The target is ribose 5-phosphate isomerase B from Clostridia: MIAIGADHGGFELKEEIRKFLEKEGLDNKDFGAYSTDRVDYPNIAKKICKEVQEGKCEKGILICRSGYGMAMVANKFKGIRSAPCFCTRAAQFSRMHNNSNVLSLGADYITTEEAFKIVKVWLETDFEGGRHQERLDLVTEIENENMK
The starting binder is a minibinder of 93 residues: GPLTEEQQRRYKRELQRLLRRLRRLNERVLGEAARDPSVKESFSILLFNAEMEFKDAVEDGIDEEGMREALRKIERKGKRKIRKMARRAARRQ

Structure prediction before any mutation:
């Protein structure tokens, strides 16, 4: 189960990605926005990150205009590793090396076709573990020291 | 110790032979489904990731035995992913 959400600036791209996921046979749950009416992106990110944090969804996809706002909010949640990705190579690295579990997309900076490729690479790339896990353990220590 | 440049080139050629074996397996197992754009993309991603795994192994400074194990792991993962794609294709029938 993949959680997906966007603010109003990412709404149209979110709907195209939902269609893409369904065509690929991938279950998804939509947490809004449900129109182009203005919504505050932190509220959308919070819903998605709770679902991933609680294990109800294994991964989340967040879309806003730049991608940075969604990533910043998502990374305030313990156990969430959100990566803003603007190309397939970034998506690959965020999975292989950083074990990202929330993908952030900037609708103003990628085409719909690029987004499909980024999403597919991100979903089909495994975390490599090993020395990368050692680095992530240090990230977890920082989380534990600075978050309740 | 770490692989020499000559050893890296030899193992890169082994990687390329391994990827050709995976391509042939993909075609045999998926048959007509291998022509589907979604399946082609997934196979391209499989190759894309295998190249990165090889690069990581070289950068990690592993020895010959470690590189042989890395290549075996790449092949095992590749076969597993091809079979998963085949199961998904069969379910859509």
């Amino acid at each position: 189960m993949i959680a997906i959400g966007a603010d109003h600036g990412g709404f149209e791209l979110k709907e195209e990605i939902r269609k893409f996921l369904e065509k690929e046979g991938l279950d998804n749950k939509d947490f809004g926005a449900y129109s182009t009416d203005r919504v505050d992106y932190p509220n959308i990110a919070k819903k998605i990150c709770k679902e991933v944090q609680e294990g109800k969804c294994e991964k989340g996809i967040l879309i806003c205009r730049s991608g940075y706002g969604m990533a910043m909010v998502a990374n305030k949640f313990k156990g969430i590793r959100s990566a803003p990705c603007f190309c397939t190579r970034a998506a690959q690295f965020s999975r292989m090396h950083n074990n990202s579990n929330v993908l952030s997309l900037g609708a103003d900076y990628i085409t719909t076709e690029e987004a499909f490729k980024i999403v597919k690479v991100w979903l089909e790339t495994d975390f490599e573990g090993g020395r990368h896990q050692e680095r992530l353990d240090l990230v977890t220590e920082i989380e534990n020291e600075n978050m309740k | 110790g770490p692989l020499t440049e000559e050893q890296q080139r030899r193992y890169k050629r082994e990687l390329q032979r391994l990827l050709r074996r995976l391509r042939r397996l993909n075609e045999r197992v998926l048959g007509e489904a291998a022509r589907d754009p979604s399946v082609k993309e997934s196979f391209s991603i499989l190759l894309f990731n295998a190249e990165m795994e090889f690069k990581d192994a070289v950068e990690d400074g592993i020895d010959e035995e470690g590189m042989r194990e890395a290549l075996r792991k790449i092949e095992r993962k590749g076969k597993r992913k091809i079979r998963k794609m085949a199961r998904r294709a069969a379910r859509r029938q």
Everything said here about structure and binding was computed from modeled complexes, and none of it has been tested at the bench.

We began with aspartate in place of Ser42, on the binder's second helix. In this model, the substitution appeared to leave the binder far worse at binding the target, so the starting design was kept. Ser42 had hydrogen-bonded to the target's Lys120 and Glu124. With Asp42 the model no longer settled on a reliable placement, so there were no new contacts to read. A likely reason is charge: aspartate brought a negative group beside Glu124, and the attraction of Lys120 evidently did not make up for it.

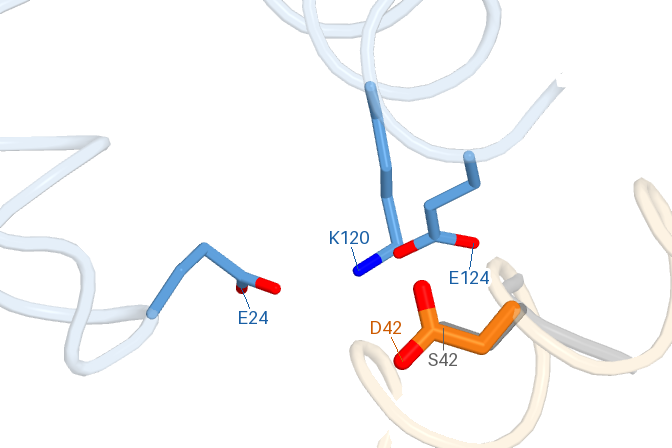
Aspartate in place of the binder's Ser42, laid onto the earlier design's pose, near the target's Glu24, Lys120 and Glu124; the old side chain is gray, the new one orange and the target's residues blue. Dashes in these pictures mark polar contacts in a single prediction; the description keeps to bonds found in a majority of the models.

The next variant carried two substitutions: glutamate in place of Asn49, on the second helix, and glutamine in place of Lys77, on the third. Following them, the binder–target complex showed strongly impaired predicted binding, and the starting design stayed. Asn49 had hydrogen-bonded to the target's Gln92 and Thr125 and packed against Met96 and Thr125, while Lys77 had only a marginal contact with Asp126. Neither new residue could be placed with confidence. Glutamate is longer than asparagine and charged, which may have suited this polar pocket poorly, but the pair was tested together.

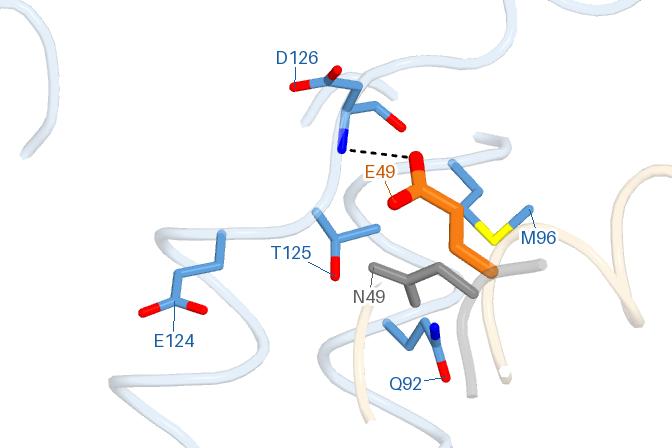
Glutamate in place of the binder's Asn49, near the target's Gln92, Met96, Glu124, Thr125 and Asp126.

Then came aspartate in place of Glu41, near the start of the second helix. In simulations of the complex, this variant was predicted to bind about as favorably as the best design so far, which was left unchanged. Glu41 had packed against the target's Lys120, and Asp41 did the same. Both side chains are negative, so the shorter one probably still suited the lysine.

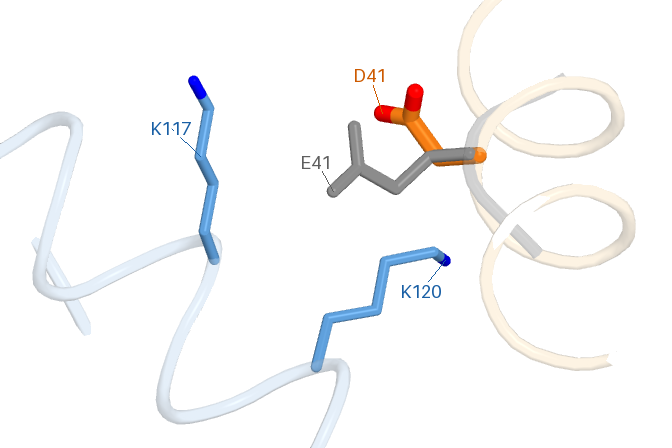
Aspartate in place of the binder's Glu41, near the target's Lys117 and Lys120.

On the third helix, we looked at tyrosine in place of Arg80. The model suggested that this substitution left affinity for the target about where it was, and the starting design was carried on. Arg80 had no steady contact with the target, and neither did Tyr80. Swapping a charged side chain for an aromatic one seems to matter little where nothing is being touched.

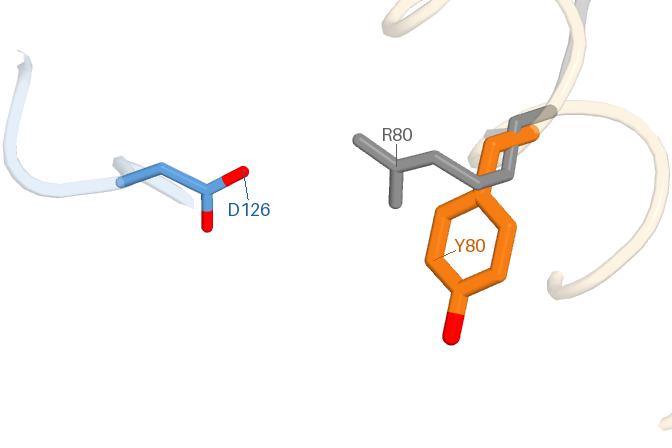
Tyrosine in place of the binder's Arg80, near the target's Asp126.

The following variant changed two residues of the second helix: methionine in place of Ile45 and histidine in place of Phe48. Carrying both, the complex appeared far less stable than the best design so far in the model, and the starting design remained in place. Ile45 had packed against the target's Lys120, Val121 and Glu124. Phe48 had packed against Thr88, Arg89 and Gln92, and its backbone had hydrogen-bonded to Gln92. Neither replacement had a trustworthy position. Methionine is also greasy but differently shaped, and histidine is more polar than phenylalanine; the contacts cannot say which of them did the damage.

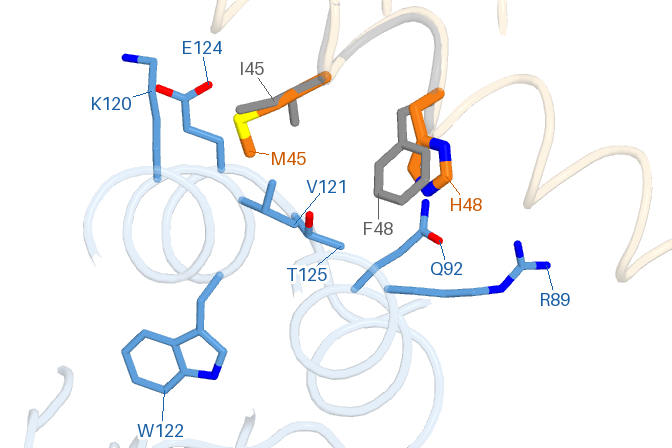
Methionine in place of the binder's Ile45 and histidine in place of Phe48, laid onto the earlier design's pose, near target residues including Arg89, Gln92, Lys120, Val121 and Glu124.

Next, arginine in place of Glu41 was paired with methionine in place of Arg92, which sits near the end of the third helix. In this model, the pair appeared to leave the binder worse at binding the target, and the starting design was kept. Arg41 still packed against the target's Lys120, but now lay close to Lys117, another positive charge. Arg92 had hydrogen-bonded through its side chain to the backbone of Lys23 and Glu24; Met92, which cannot make such bonds, packed against Gly25 instead. Contacts made by Phe48 and Met52 with Gln92 also went. Like charges at one end and lost hydrogen bonds at the other could each have contributed.

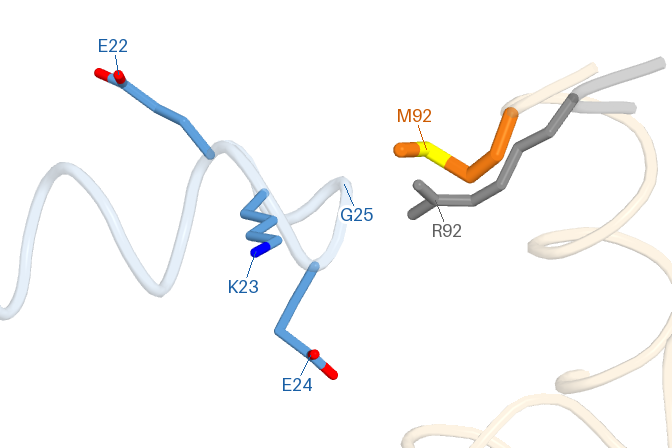
Methionine in place of the binder's Arg92, near the target's Glu22, Lys23, Glu24 and Gly25.

We came back to position 48 with aspartate in place of Phe48. Following this substitution, the binder–target complex showed far better predicted binding, and the variant became the best design so far. The phenylalanine's packing against Thr88, Arg89 and Gln92 gave way to a salt bridge with the target's Arg89 and a hydrogen bond to Gln92. The plausible reason is simple: a negative side chain now faced a positive one, where an uncharged ring had been. The gain came even though Arg92 lost its hydrogen bond to the backbone of Glu24.

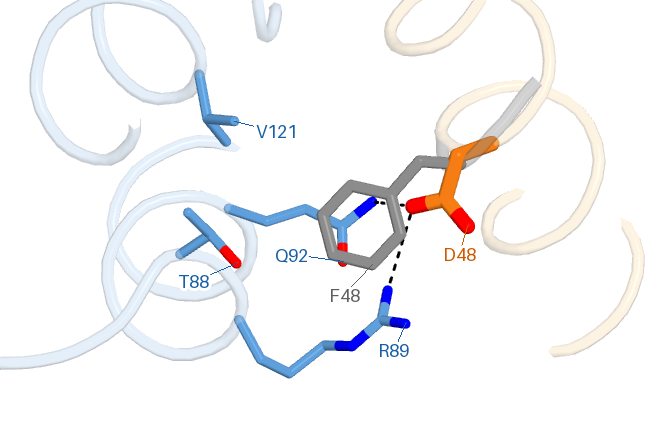
Aspartate in place of the binder's Phe48, near the target's Thr88, Arg89, Gln92 and Val121.

With Asp48 in place, we turned to histidine in place of Asn49 together with tryptophan in place of Met52, one turn further along the second helix. In simulations of the complex, this variant was predicted to bind far less favorably than the best design so far, so the Asp48 design stood. Asn49 had hydrogen-bonded to the target's Gln92 and Thr125, and Met52 had packed against Phe93 and Met96. The model gave no dependable position for either replacement. Both new side chains are bulkier, so crowding is a fair guess, though the two effects cannot be separated.

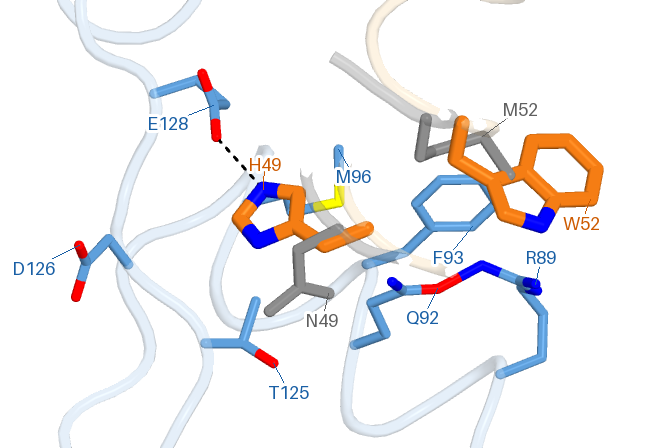
Histidine in place of the binder's Asn49 and tryptophan in place of Met52, near target residues including Gln92, Phe93, Met96 and Thr125.

Another variant combined glutamine in place of Ser42 with glutamate in place of Asp56, toward the far end of the second helix. The model suggested that these substitutions left affinity for the target much lower than before, and the Asp48 design was retained. Ser42 had its hydrogen bonds to the target's Lys120 and Glu124; Asp56 had one to His97, but also sat close to the like charge of Glu128. Neither replacement was placed reliably. Both are longer than what they replaced, and glutamate kept the negative charge near Glu128, so either could have hurt.

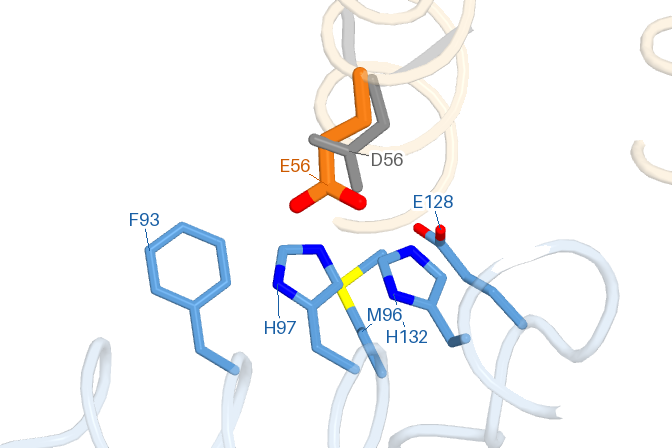
Glutamate in place of the binder's Asp56, laid onto the earlier design's pose, near the target's Phe93, Met96, His97, Glu128 and His132.

On the third helix, we then had proline in place of Lys73. Carrying it, the complex appeared about as stable as the best design so far in the model, and the Asp48 design was not replaced. Lys73 had hydrogen-bonded through its side chain to the backbone of the target's Glu128. Proline's side chain cannot do that, and Pro73 made no steady contact. The bond, it seems, was contributing little.

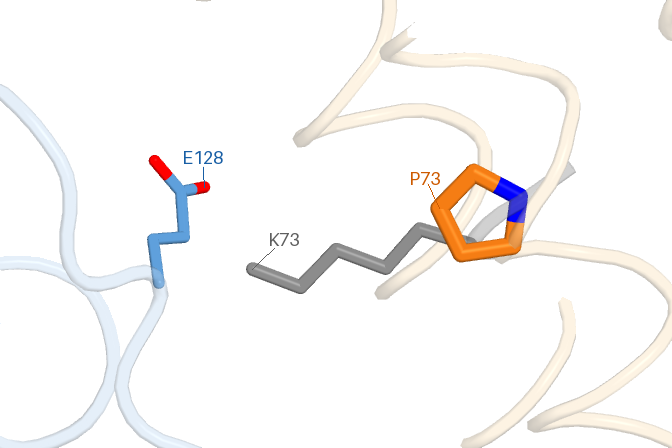
Proline in place of the binder's Lys73, near the target's Glu128.

A little further along that helix came asparagine in place of Lys77. In this model, the substitution appeared to leave the binder about as good at binding the target, and the Asp48 design went forward. Lys77 had packed against the target's Asp126, and the shorter, uncharged Asn77 did not reach it steadily. Arg92 regained its hydrogen bond to the backbone of Glu24, which may have offset the loss.

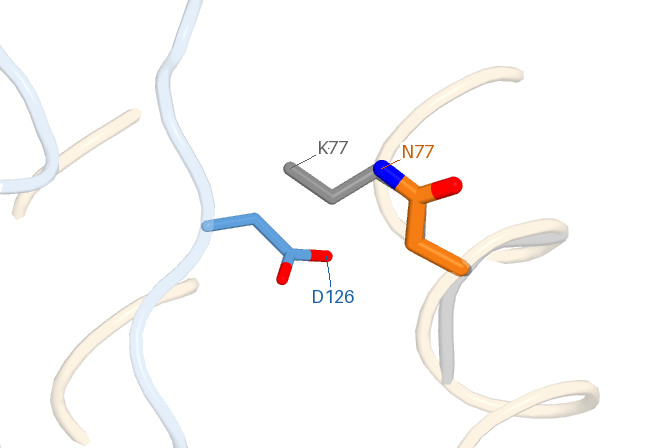
Asparagine in place of the binder's Lys77, near the target's Asp126.

Then leucine in place of Ile45 was combined with glutamine in place of Lys73. Following the pair, the binder–target complex showed strongly impaired predicted binding, and the Asp48 design stayed. Ile45 had packed against the target's Lys120, Val121 and Glu124, and Lys73 had its bond to the backbone of Glu128. Neither new residue had a confident position. Since losing the Lys73 contact had cost little with proline, suspicion falls on Leu45, whose side chain branches at a different point from isoleucine's. That remains an inference, as leucine was not tried alone.

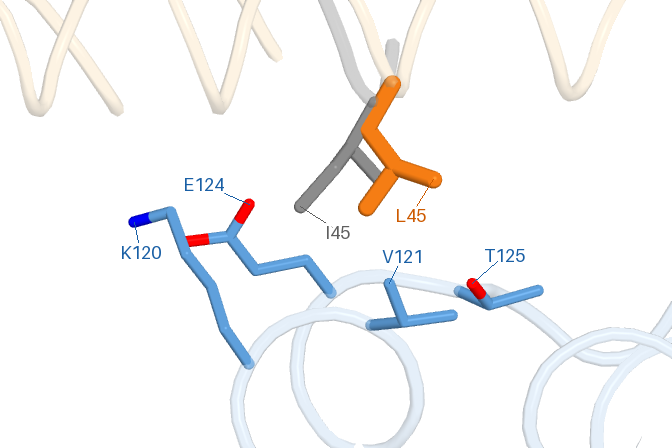
Leucine in place of the binder's Ile45, near the target's Lys120, Val121, Glu124 and Thr125.

Near the end of the third helix, we tried serine in place of Arg91. In simulations of the complex, this variant was predicted to bind about as favorably as the best design so far, which did not change. Arg91 had only grazed the target's Gly25, and the much smaller Ser91 had no steady contact, so there was little to lose.

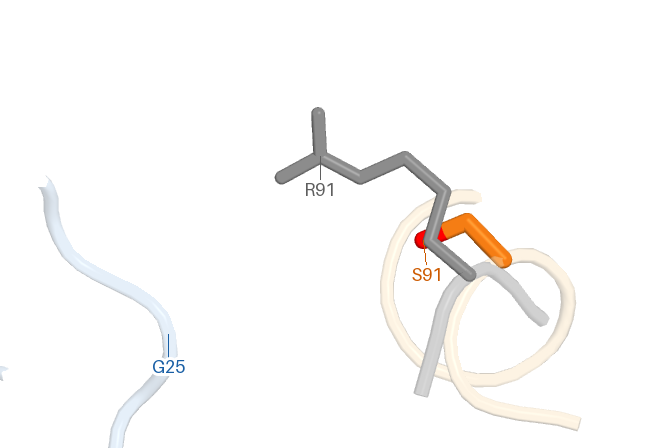
Serine in place of the binder's Arg91, near the target's Gly25.

The next pair put aspartate in place of Glu41 and histidine in place of Asp56. The model suggested that these substitutions left affinity for the target higher than before, and the variant became the best design so far. Asp41 packed against the target's Lys120, as Glu41 had. His56 kept a hydrogen bond to His97, added one to Glu128, and packed against Phe93 and His97. Asn49 also gained contacts, with Met96 and the backbone of Glu124. Aspartate at 41 had changed little by itself in the starting design, so His56 is the likelier source of the gain: it removed a negative charge from beside Glu128 and offered an aromatic ring to Phe93.

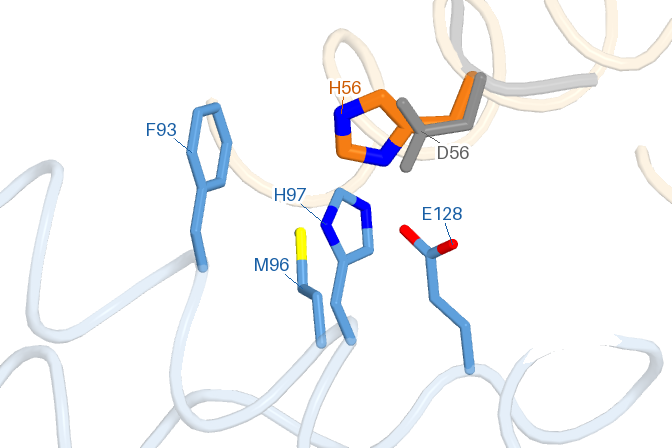
Histidine in place of the binder's Asp56, near the target's Phe93, Met96, His97 and Glu128.

On the first helix, we examined alanine in place of Arg20 with leucine in place of Glu27. Carrying both, the complex appeared about as stable as the best design so far in the model, and the design with Asp41 and His56 was kept. None of these side chains, old or new, had a steady contact with the target, which probably explains the small effect.

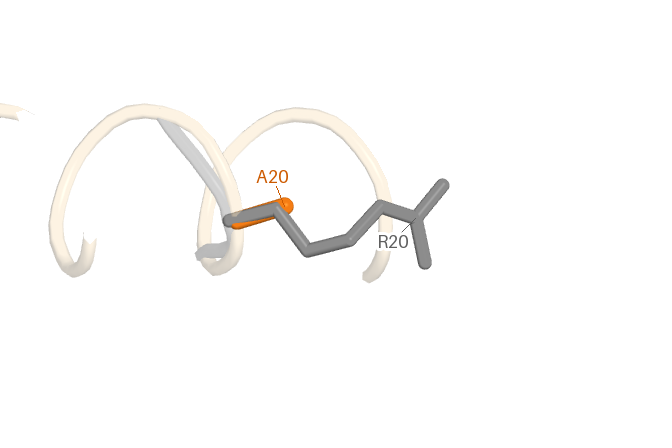
Alanine in place of the binder's Arg20, with no target residue close enough to be drawn.

We then paired phenylalanine in place of Glu53, on the second helix, with glutamine in place of Arg83, on the third. In this model, the two appeared to leave the binder about as good at binding the target, and the best design so far held. Glu53 had packed against the target's Glu128, and Phe53 did too. Position 83 had no steady contact before or after. Removing a negative charge near Glu128 might have been expected to help, but no clear benefit appeared.

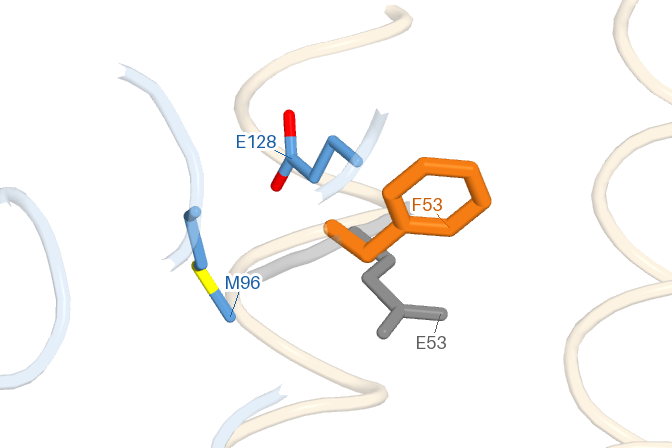
Phenylalanine in place of the binder's Glu53, near the target's Met96 and Glu128.

Next came glutamine in place of Asn49 with leucine in place of Arg92. Following these, the binder–target complex showed impaired predicted binding, and the best design so far was unchanged. Asn49 had hydrogen-bonded to the target's Gln92, Thr125 and the backbone of Glu124. Gln49 kept the packing against Met96 but exchanged those bonds for one to the backbone of Asp126. Leu92 packed against Gly25, where Arg92 had made only slight contact. Arg88 gained a salt bridge with Glu124, yet that did not rescue the variant. The extra length of glutamine probably upset Asn49's bonding, though Leu92 may share the blame.

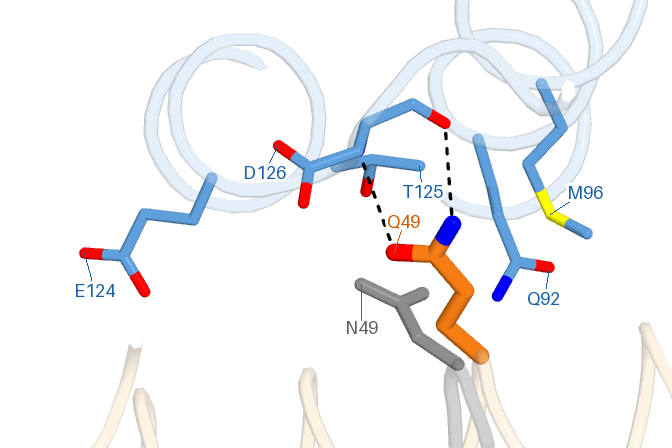
Glutamine in place of the binder's Asn49, near the target's Gln92, Met96, Glu124, Thr125 and Asp126.

Finally, we had arginine in place of Ile45 and glutamate in place of Lys81, on the third helix. In simulations of the complex, this variant was predicted to bind far less favorably than the best design so far, which was retained. Ile45 had packed against the target's Lys120, Val121 and Glu124, and Lys81 had formed a salt bridge with Asp126. Neither replacement was placed with confidence. Arginine put a positive charge near Lys120, and glutamate put a negative one near Asp126; either clash could be responsible.

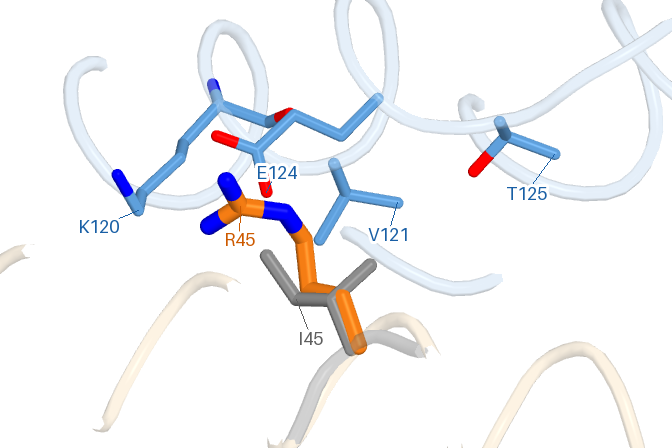
Arginine in place of the binder's Ile45, laid onto the earlier design's pose, near the target's Lys120, Val121, Glu124 and Thr125.

The best design overall was therefore the one with Asp41, Asp48 and His56, predicted to bind far better than the starting binder: GPLTEEQQRRYKRELQRLLRRLRRLNERVLGEAARDPSVKDSFSILLDNAEMEFKHAVEDGIDEEGMREALRKIERKGKRKIRKMARRAARRQ

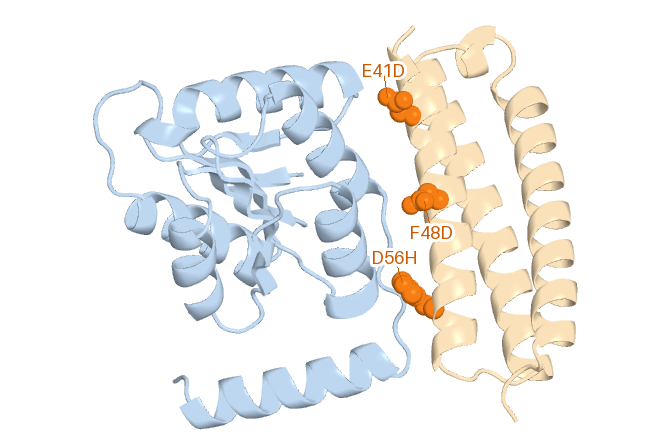
The whole final complex, with the target pale blue, the binder pale orange and the side chains that differ from the start shown as orange spheres.

So what does this target want from a binder? The predictions favor a second helix that carries most of the interface. At 48 they favor a negative side chain to meet the target's Arg89; aspartate there gave the clearest gain. At 56 they favor histidine, which can bond to His97 and Glu128 and pack against Phe93, though it was tested only alongside Asp41. At 42 they favor keeping the small, polar serine: aspartate failed alone, and glutamine failed in company. At 49 asparagine looks well matched, since glutamate, histidine and glutamine all came with losses, each in a pair. Isoleucine at 45 deserves the same caution: methionine, leucine and arginine all appeared in much weaker variants, never alone. Met52 is also best left in place, on the thinner evidence of one paired test.

Position 41 tolerates either acid beside Lys120, while arginine there came with a loss. On the third helix, a positive residue at 81 suits Asp126, and arginine at 92 seems worth keeping, though neither was tested by itself. Positions 73 and 77 look more forgiving, as do those that hardly touch the target, such as 80 and 91. Above all, the predictions advise against placing like charges together and against putting longer or bulkier side chains into the closely packed middle of the second helix.